# Reshaping a nanobody against a PqqD family chaperone

Our target was a PqqD family peptide modification chaperone from Desulfovibrionaceae.

Target sequence: MSWFKKRAPHPVIPRAQALNMVPVRSTEVRAETTAEGVVRLSYPLAVKPWFGRLADRVGLWDGRPMIKRLELDEMGGFVWERIDGERSVRRIAEEFAAHYGLQAREAELGVTAFIKDIGQRGLLGLREPV

Starting nanobody, numbered sequentially along the chain: QVQLVESGGGLVQAGGSLRLSCAASGSISSINEMGWYRQAPGKQRELVATITSDGSTNYADSVKGRFTISRDNAKNTVYLQMNSLKPEDTAVYYCRHEEFGYLISIAYWGQGTQVTVSS

The predicted pose of the binder on its target:
């Protein structure tokens, strides 16, 4: 993916408490790497029971959960691979900065924005450090 | 959270036209790219057309002059007008929405809509 497509405004500075949290992947997420090296995350989307019963009656749906997919760019894949239930957000950001030659603040802002985004989708949770 | 709803697929005779729509809903940033990809049986998914939120377009060579991508930013909807359809255009067409983050981008895919072009 092209670096030139990244034009979002600079996010707010994350709180230090958020940086100490440890992200943990949802057990319902399946990750794979495509032949092009892209990380693809697949996860089930539960449908409401009334919708499933209606779709079954008309033969439009076989009762299985719908699978949603999203794809991460290279930098997103790097961060995802370090979401292991042991690394804090801060440690992931430090590794991200070192790998891509970023200032620490820039890496912290990028990693926290990404983790917030995918966490809001239910693909990970945050726990307190041990 | 972004949800994509595709419509407009179906069966059409060669030489005919179809218009695909993909509406994006949820928390949508103003800096994004929407587009269409297709996958025929036994083939890899391929780009068809993309359009950025500022209006820049890109087309696969195989569809240039026949397909037109457009968007309505107020409705967060992308359209693909497909003219002069050929049997080789038969595929599942997928809507893709890419949101450009500060450093990290995420792409979302629709469920796909079938386009079948008969001779």
């Amino acid at each position: 993916m092209s670096w030139f497509k990244k034009r979002a405004p600079h996010p707010v500075i994350p709180r230090a408490q958020a940086l100490n949290m440890v992200p943990v992947r949802s057990t319902e997420v399946r990750a794979e790497t495509t032949a092009e090296g892209v990380v693809r995350l697949s996860y089930p989307l539960a449908v409401k029971p009334w919708f499933g019963r209606l779709a079954d009656r008309v033969g439009l749906w076989d009762g299985r959960p719908m699978i949603k997919r999203l794809e991460l760019d290279e930098m997103g894949g790097f961060v995802w691979e370090r979401i292991d239930g042991e690394r804090s957000v801060r440690r992931i950001a430090e590794e991200f900065a070192a790998h891509y030659g970023l200032q620490a603040r820039e890496a912290e802002l990028g990693v926290t924005a990404f983790i917030k985004d995918i966490g809001q989708r239910g693909l990970l949770g945050l726990r307190e450090p041990v | 959270q972004v949800q994509l709803v595709e419509s407009g697929g179906g069966l059409v005779q060669a030489g005919g036209s179809l218009r695909l729509s993909c509406a994006a809903s949820g928390s949508i940033s103003s800096i994004n790219e929407m587009g269409w990809y297709r996958q025929a049986p036994g083939k890899q998914r391929e780009l068809v057309a993309t359009i950025t939120s500022d209006g820049s377009t890109n087309y696969a060579d195989s569809v240039k002059g026949r397909f037109t991508i457009s968007r309505d930013n107020a409705k967060n909807t992308v359209y693909l007008q497909m003219n002069s359809l050929k049997p080789e255009d038969t595929a599942v067409y997928y809507c893709r929405h890419e949101e450009f983050g500060y450093l990290i981008s995420i792409a979302y895919w629709g469920q796909g809509t079938q386009v079948t072009v008969s001779s």

Every structure and change in binding here was predicted by computer, not measured.

## The CDR3 loop

Let's begin with Tyr102→Asp in the nanobody's CDR3, where the tyrosine lay against the target's His10, Pro11, Glu106, Leu109 and Gly110. In short, predicted binding went sharply downward. No reliable pose emerged, probably because a small acid near Glu106 was a poor substitute for a broad ring. The starting sequence remained the working design.

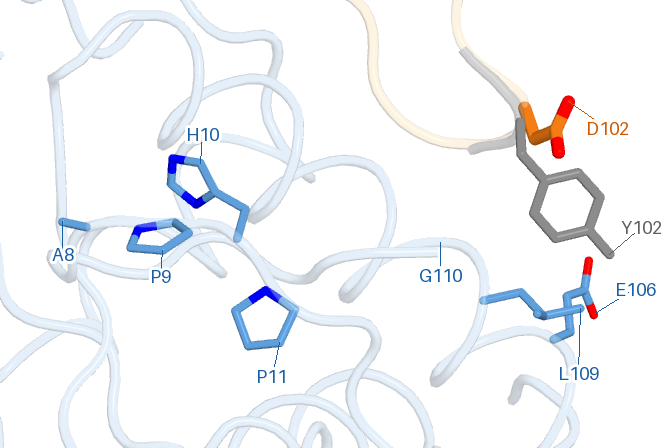
Tyr102→Asp near target His10, Pro11 and Glu106, with the old side chain gray, the new one orange and target residues blue. Here and below, any dashes link polar atoms that lie close in one sampled model; the discussion ignores those that don't recur across predictions.

Next came Glu99→Gln, at a CDR3 position with no consistent target contact. As I read the prediction, this was a loss for binding. The model could not place the variant confidently, and the contacts offered no explanation.

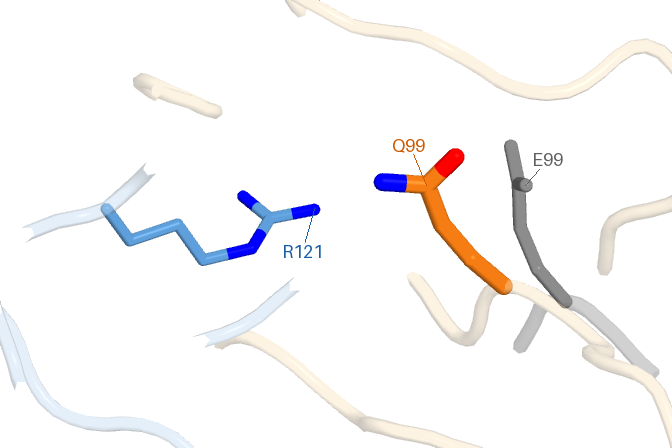
Glu99→Gln with target Arg121.

Tyr108→Glu replaced a CDR3 ring that touched target Leu70 and Arg121 and hydrogen-bonded to the latter. My guess from the model was that the swap strengthened binding, and it entered the working design. Glutamate still touched Leu70 and formed salt bridges with target Lys68 and Arg121, while binder Val2 gained a backbone hydrogen bond to Lys68. An acid seemed well suited between two positive charges.

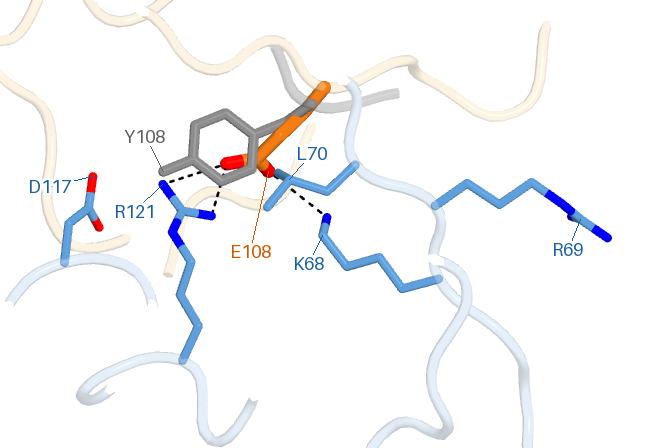
Tyr108→Glu with target Lys68, Leu70 and Arg121.

## The middle of CDR3 and the target's helices

Ile104→Glu changed a side chain nestled against target Met75, Gly76, Phe96 and Phe114. For this variant, predicted binding strength shrank drastically. There was no trustworthy pose, and I suspect that burying a charge among those nonpolar groups was costly.

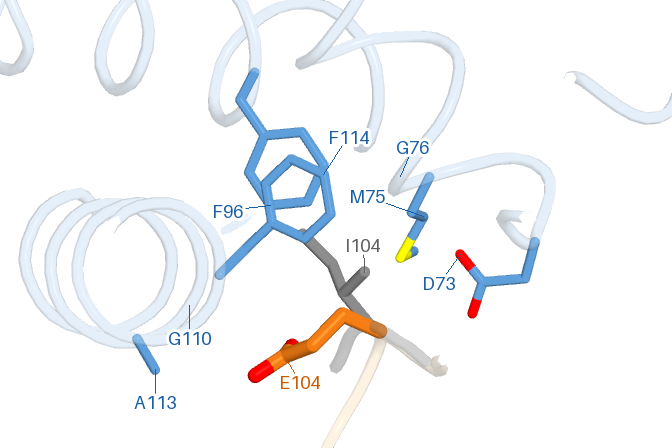
Ile104→Glu laid onto the earlier design's pose, with target Met75, Phe96 and Phe114.

Next door was Leu103→Thr. The leucine only grazed target Asp73, Met75, Phe96, Leu102, Glu106 and Gly110. Modelled binding trailed that of the working design. Threonine also made only glancing contacts, now missing Leu102 and Glu106, and was perhaps too short. A new contact between binder Val5 and target Phe51 did not compensate.

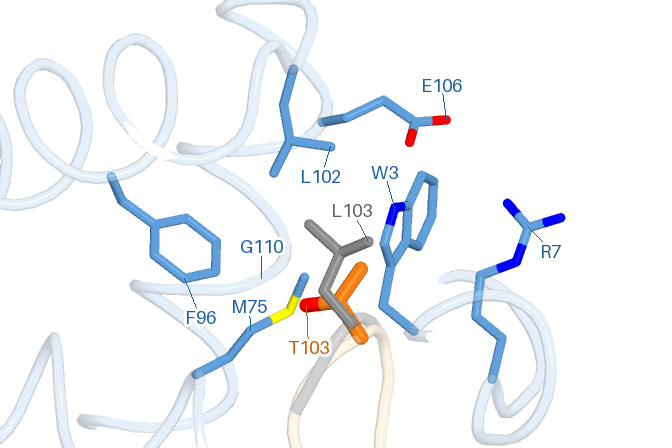
Leu103→Thr with target Met75, Phe96 and Leu102.

Leu103→Glu put an acid in place of that same loosely held leucine. The predicted direction for binding was steeply downward. The new carboxylate sat near target Glu106, suggesting repulsion, and binder Tyr102 lost contact with target Pro11.

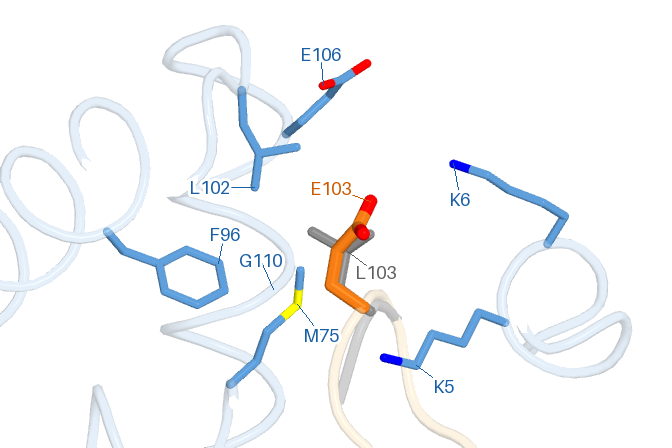
Leu103→Glu with target Met75, Phe96 and Glu106.

What about Leu103→Ile, which merely moved the branch in that lightly touching side chain? To my eye, the model showed a loss for binding. Yet isoleucine settled against target Met75, Phe96 and Glu106, so the contacts did not explain the result.

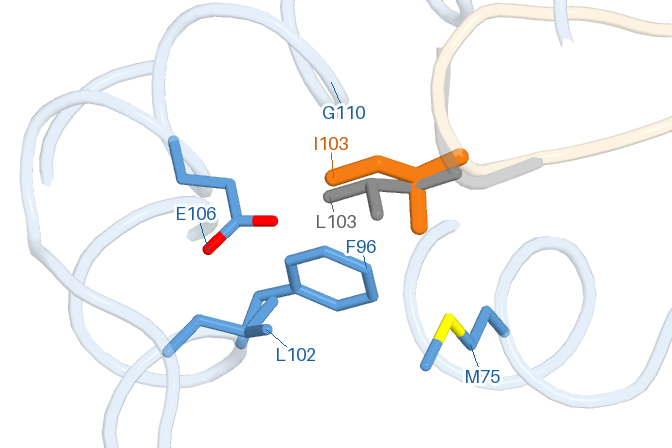
Leu103→Ile with target Met75, Phe96 and Glu106.

Ser105→Gly removed the side chain from a residue that leaned on target Asp73 and held it through backbone hydrogen bonds. I took the prediction to mean weaker binding. Those bonds survived, but the pose moved, parting binder Tyr102 from target Pro11 and breaking binder Glu108's salt bridge to target Lys68. Glycine may have left the loop too flexible.

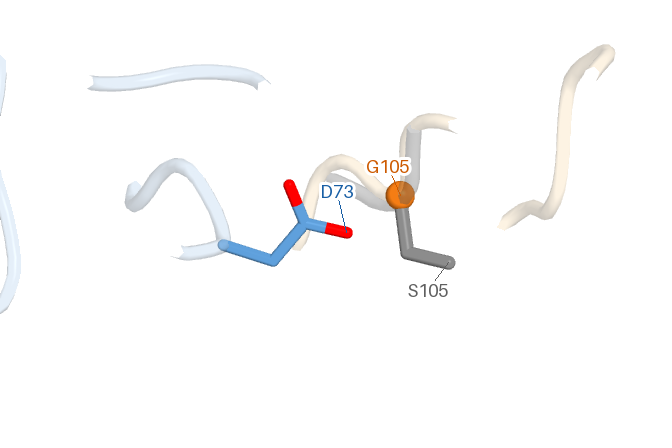
Ser105→Gly with target Asp73.

Leu103→Tyr brought an aromatic ring to where leucine had brushed target Leu102, Glu106 and their neighbors. For this variant, computed binding strength grew, and the swap was kept. Tyrosine pressed against target Arg7, Leu102 and Glu106 and hydrogen-bonded to Glu106, as binder Tyr102 now did too. Its reach and hydroxyl donor plausibly supplied a combination that the other residues tried here lacked.

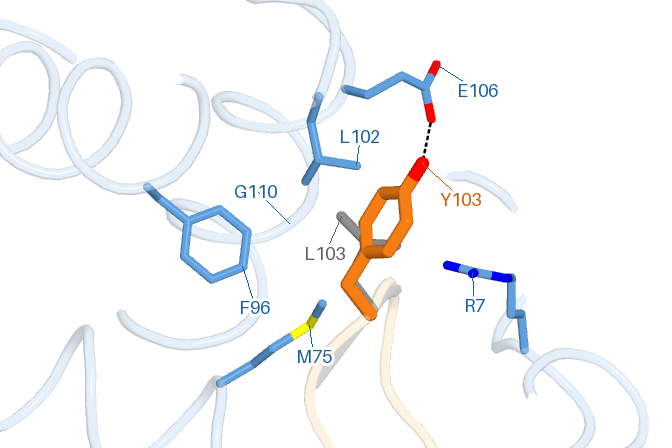
Leu103→Tyr with target Arg7, Leu102 and Glu106.

## CDR1 and the CDR3 contact face

Over in CDR1, Ile31→Leu altered a residue resting on target Arg7 and Ala8. Predicted binding resembled that of the working design, so isoleucine stayed. Leucine held on to Ala8 alone, suggesting that this position's contact with Arg7 mattered little.

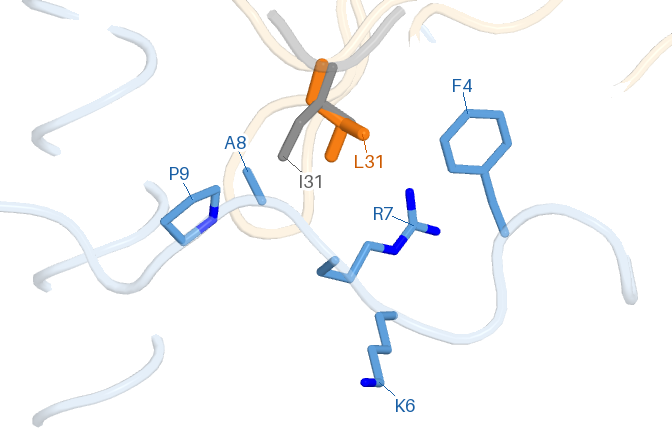
Ile31→Leu with target Arg7 and Ala8.

Back in CDR3, Ile104→His exchanged the isoleucine lying on target Met75, Gly76, Phe96 and Phe114. In brief, predicted binding moved upward, and histidine joined the working design. It lay against target Ala113 and Phe114 and hydrogen-bonded to Asp117. Meanwhile, binder Tyr103 picked up target Phe96 and Gly110, and binder Ile106 traded target Phe114 for Ile118. Histidine apparently combined ring packing with a bond to an acid that glutamate would have repelled.

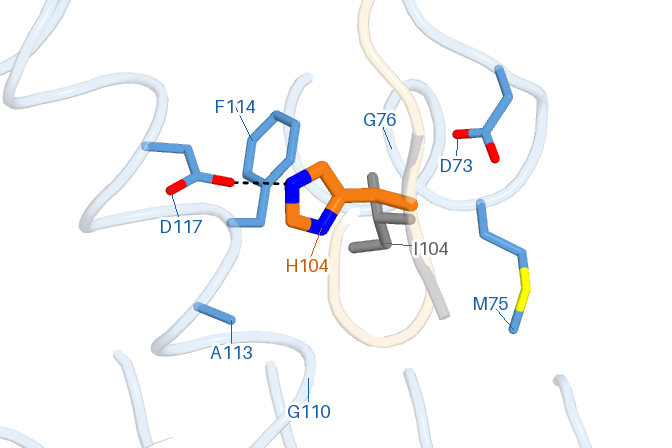
Ile104→His with target Ala113, Phe114 and Asp117.

Ser105→Tyr enlarged the residue whose backbone paired with target Asp73. The way I saw it, this was a heavy predicted loss for binding. No dependable pose remained. The ring probably had no room where the two backbones ran so close.

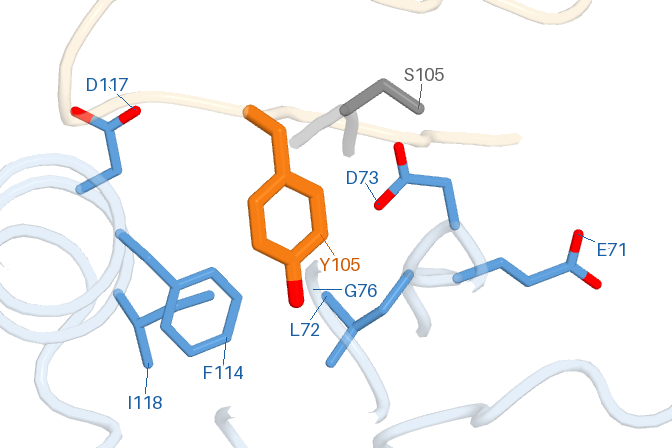
Ser105→Tyr laid onto the earlier design's pose, with target Leu72, Asp73 and Phe114.

Glu99→Gln then returned in a different setting, since the glutamate now formed a salt bridge with target Arg121 while sitting near the like-charged Asp117. My reading of the model was that binding was essentially unchanged, and the swap was not kept. Glutamine hydrogen-bonded to Arg121, so reduced repulsion may have offset the lost bridge. Notice that the same swap fared differently in two backgrounds.

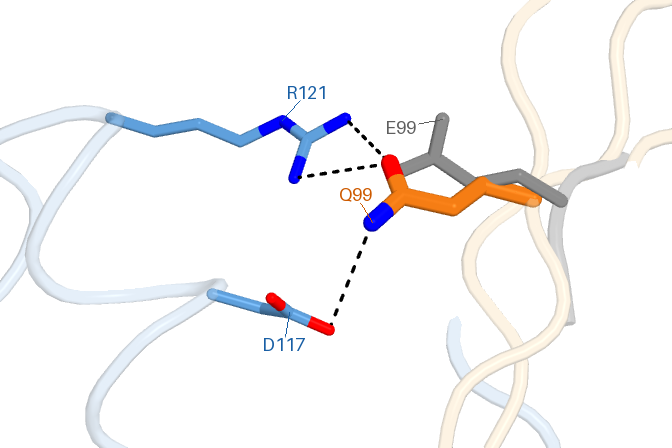
Glu99→Gln with target Asp117 and Arg121.

## Around the target's N-terminal segment

Phe100→Asn replaced a CDR3 ring that rested on target Phe4. For this variant, expected binding strength fell. Asparagine only skimmed target Arg7, and the nanobody shifted, with its Ile31 leaving target Ala8 and its Tyr102 no longer packed against target Glu106. Other contacts appeared, but the ring had likely helped steady the pose.

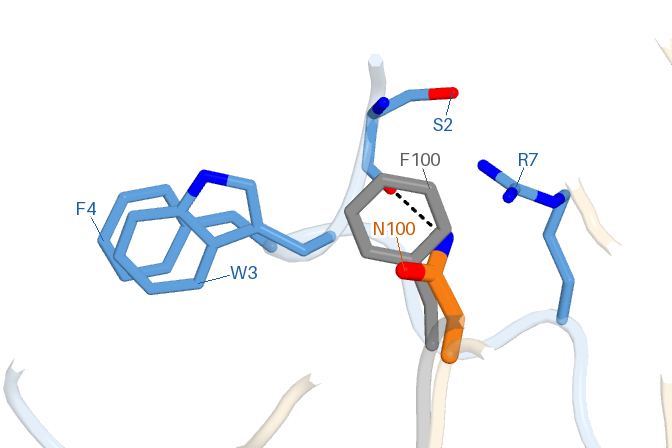
Phe100→Asn with target Phe4 and Arg7.

With Ile31→Met we were back in CDR1, where isoleucine now touched target Ala8 and Pro9. Computed binding was close to that of the working design, which stayed as it was. Methionine touched target Arg7 and Ala8, seemingly an even trade.

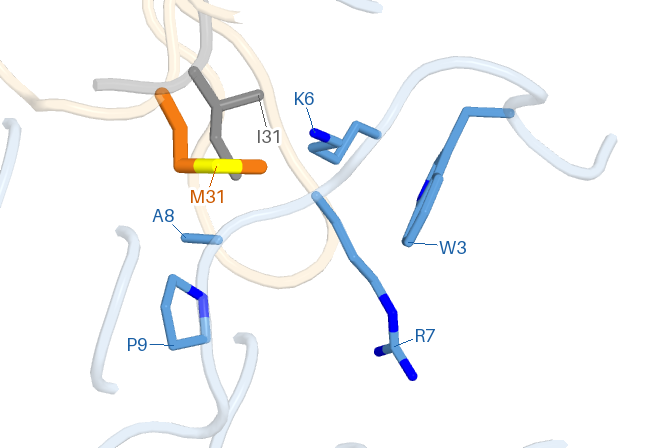
Ile31→Met with target Arg7, Ala8 and Pro9.

Gly101→Glu added a side chain to a CDR3 residue that had scarcely reached target Ala8. The prediction for binding pointed downward. Glutamate landed near target Asp117, while binder Tyr102 and Tyr103 lost packing against target Glu106 and Phe96, respectively. Repulsion or the loss of glycine's backbone freedom could have been responsible.

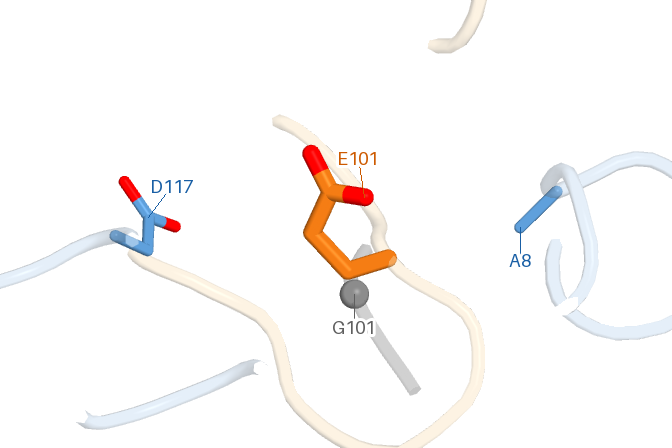
Gly101→Glu with target Ala8 and Asp117.

## CDR2 and the far side of CDR3

In CDR2, Ser53→Glu changed a residue with no lasting target contact. I read the prediction as a non-event for binding, and serine stayed. Glutamate found no steady partner either, which probably explained the indifference.

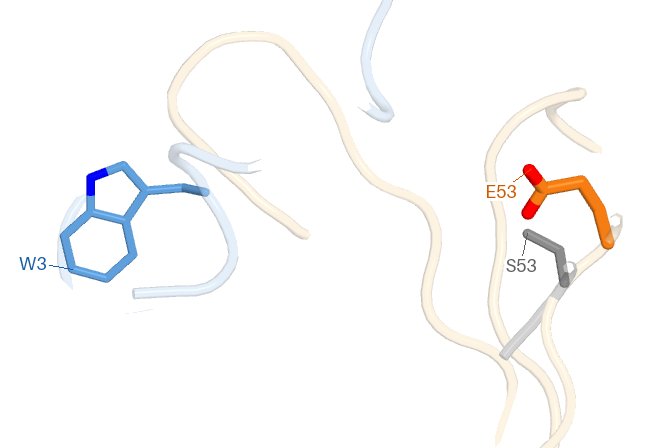
Ser53→Glu with target Trp3.

Ile106→Ala shortened a CDR3 side chain that touched target Leu70, Ile118 and Arg121. My guess from the model was that binding stayed about the same, and the swap was not adopted. Alanine kept only Leu70, and binder Glu108 lost its salt bridge to target Lys68. The contacts did not explain why this was tolerated.

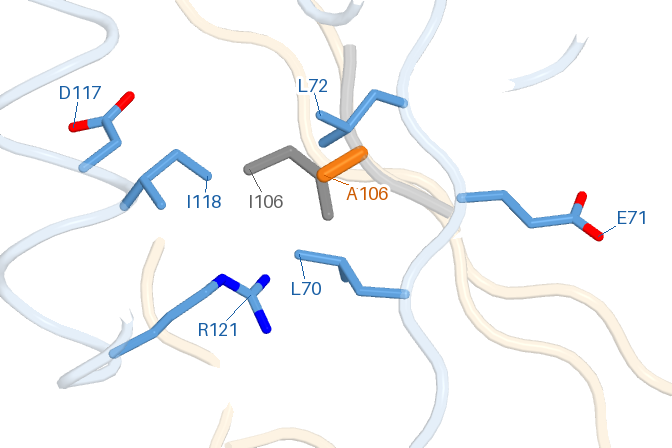
Ile106→Ala with target Leu70, Ile118 and Arg121.

## The interface as a whole

The best design carried Tyr108→Glu, Leu103→Tyr and Ile104→His, and its predicted binding was far better than that of the starting nanobody.

Final sequence: QVQLVESGGGLVQAGGSLRLSCAASGSISSINEMGWYRQAPGKQRELVATITSDGSTNYADSVKGRFTISRDNAKNTVYLQMNSLKPEDTAVYYCRHEEFGYYHSIAEWGQGTQVTVSS

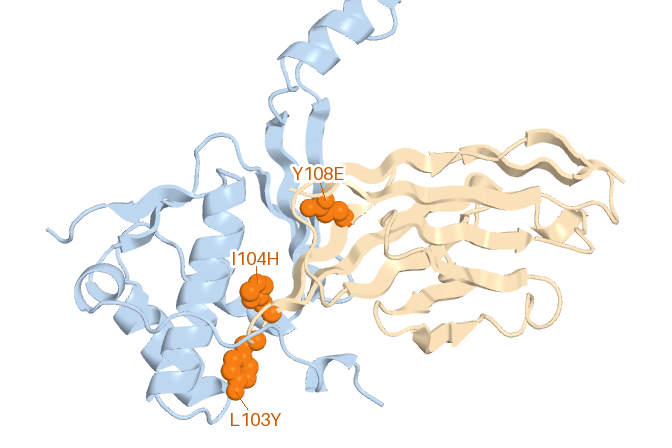
The final complex, with the target pale blue, the binder pale orange and the side chains from Tyr108→Glu, Leu103→Tyr and Ile104→His as orange spheres.

So what did this target want? The predictions favored an interface carried by CDR3, with the backbones of binder Ser105 and Ala107 paired to target Asp73 and Glu71. Serine suited position 105 better than either glycine or a bulky ring.

Around that pairing, they favored phenylalanine at binder position 100 against target Phe4, and tyrosines at 102 and 103 that could both pack and hydrogen-bond to target Glu106. They also preferred histidine at 104, reaching target Phe114 and Asp117, and glutamate at 108, between target Lys68 and Arg121. Binder positions 31, 53 and 106 tolerated the swaps tried, while 99 accepted glutamine only in the later background.

What the predictions disfavored most consistently was an acid at binder positions 101 through 104, facing the target's nonpolar patch and its Glu106 and Asp117. Added negative charge paid off only where the target offered positive partners.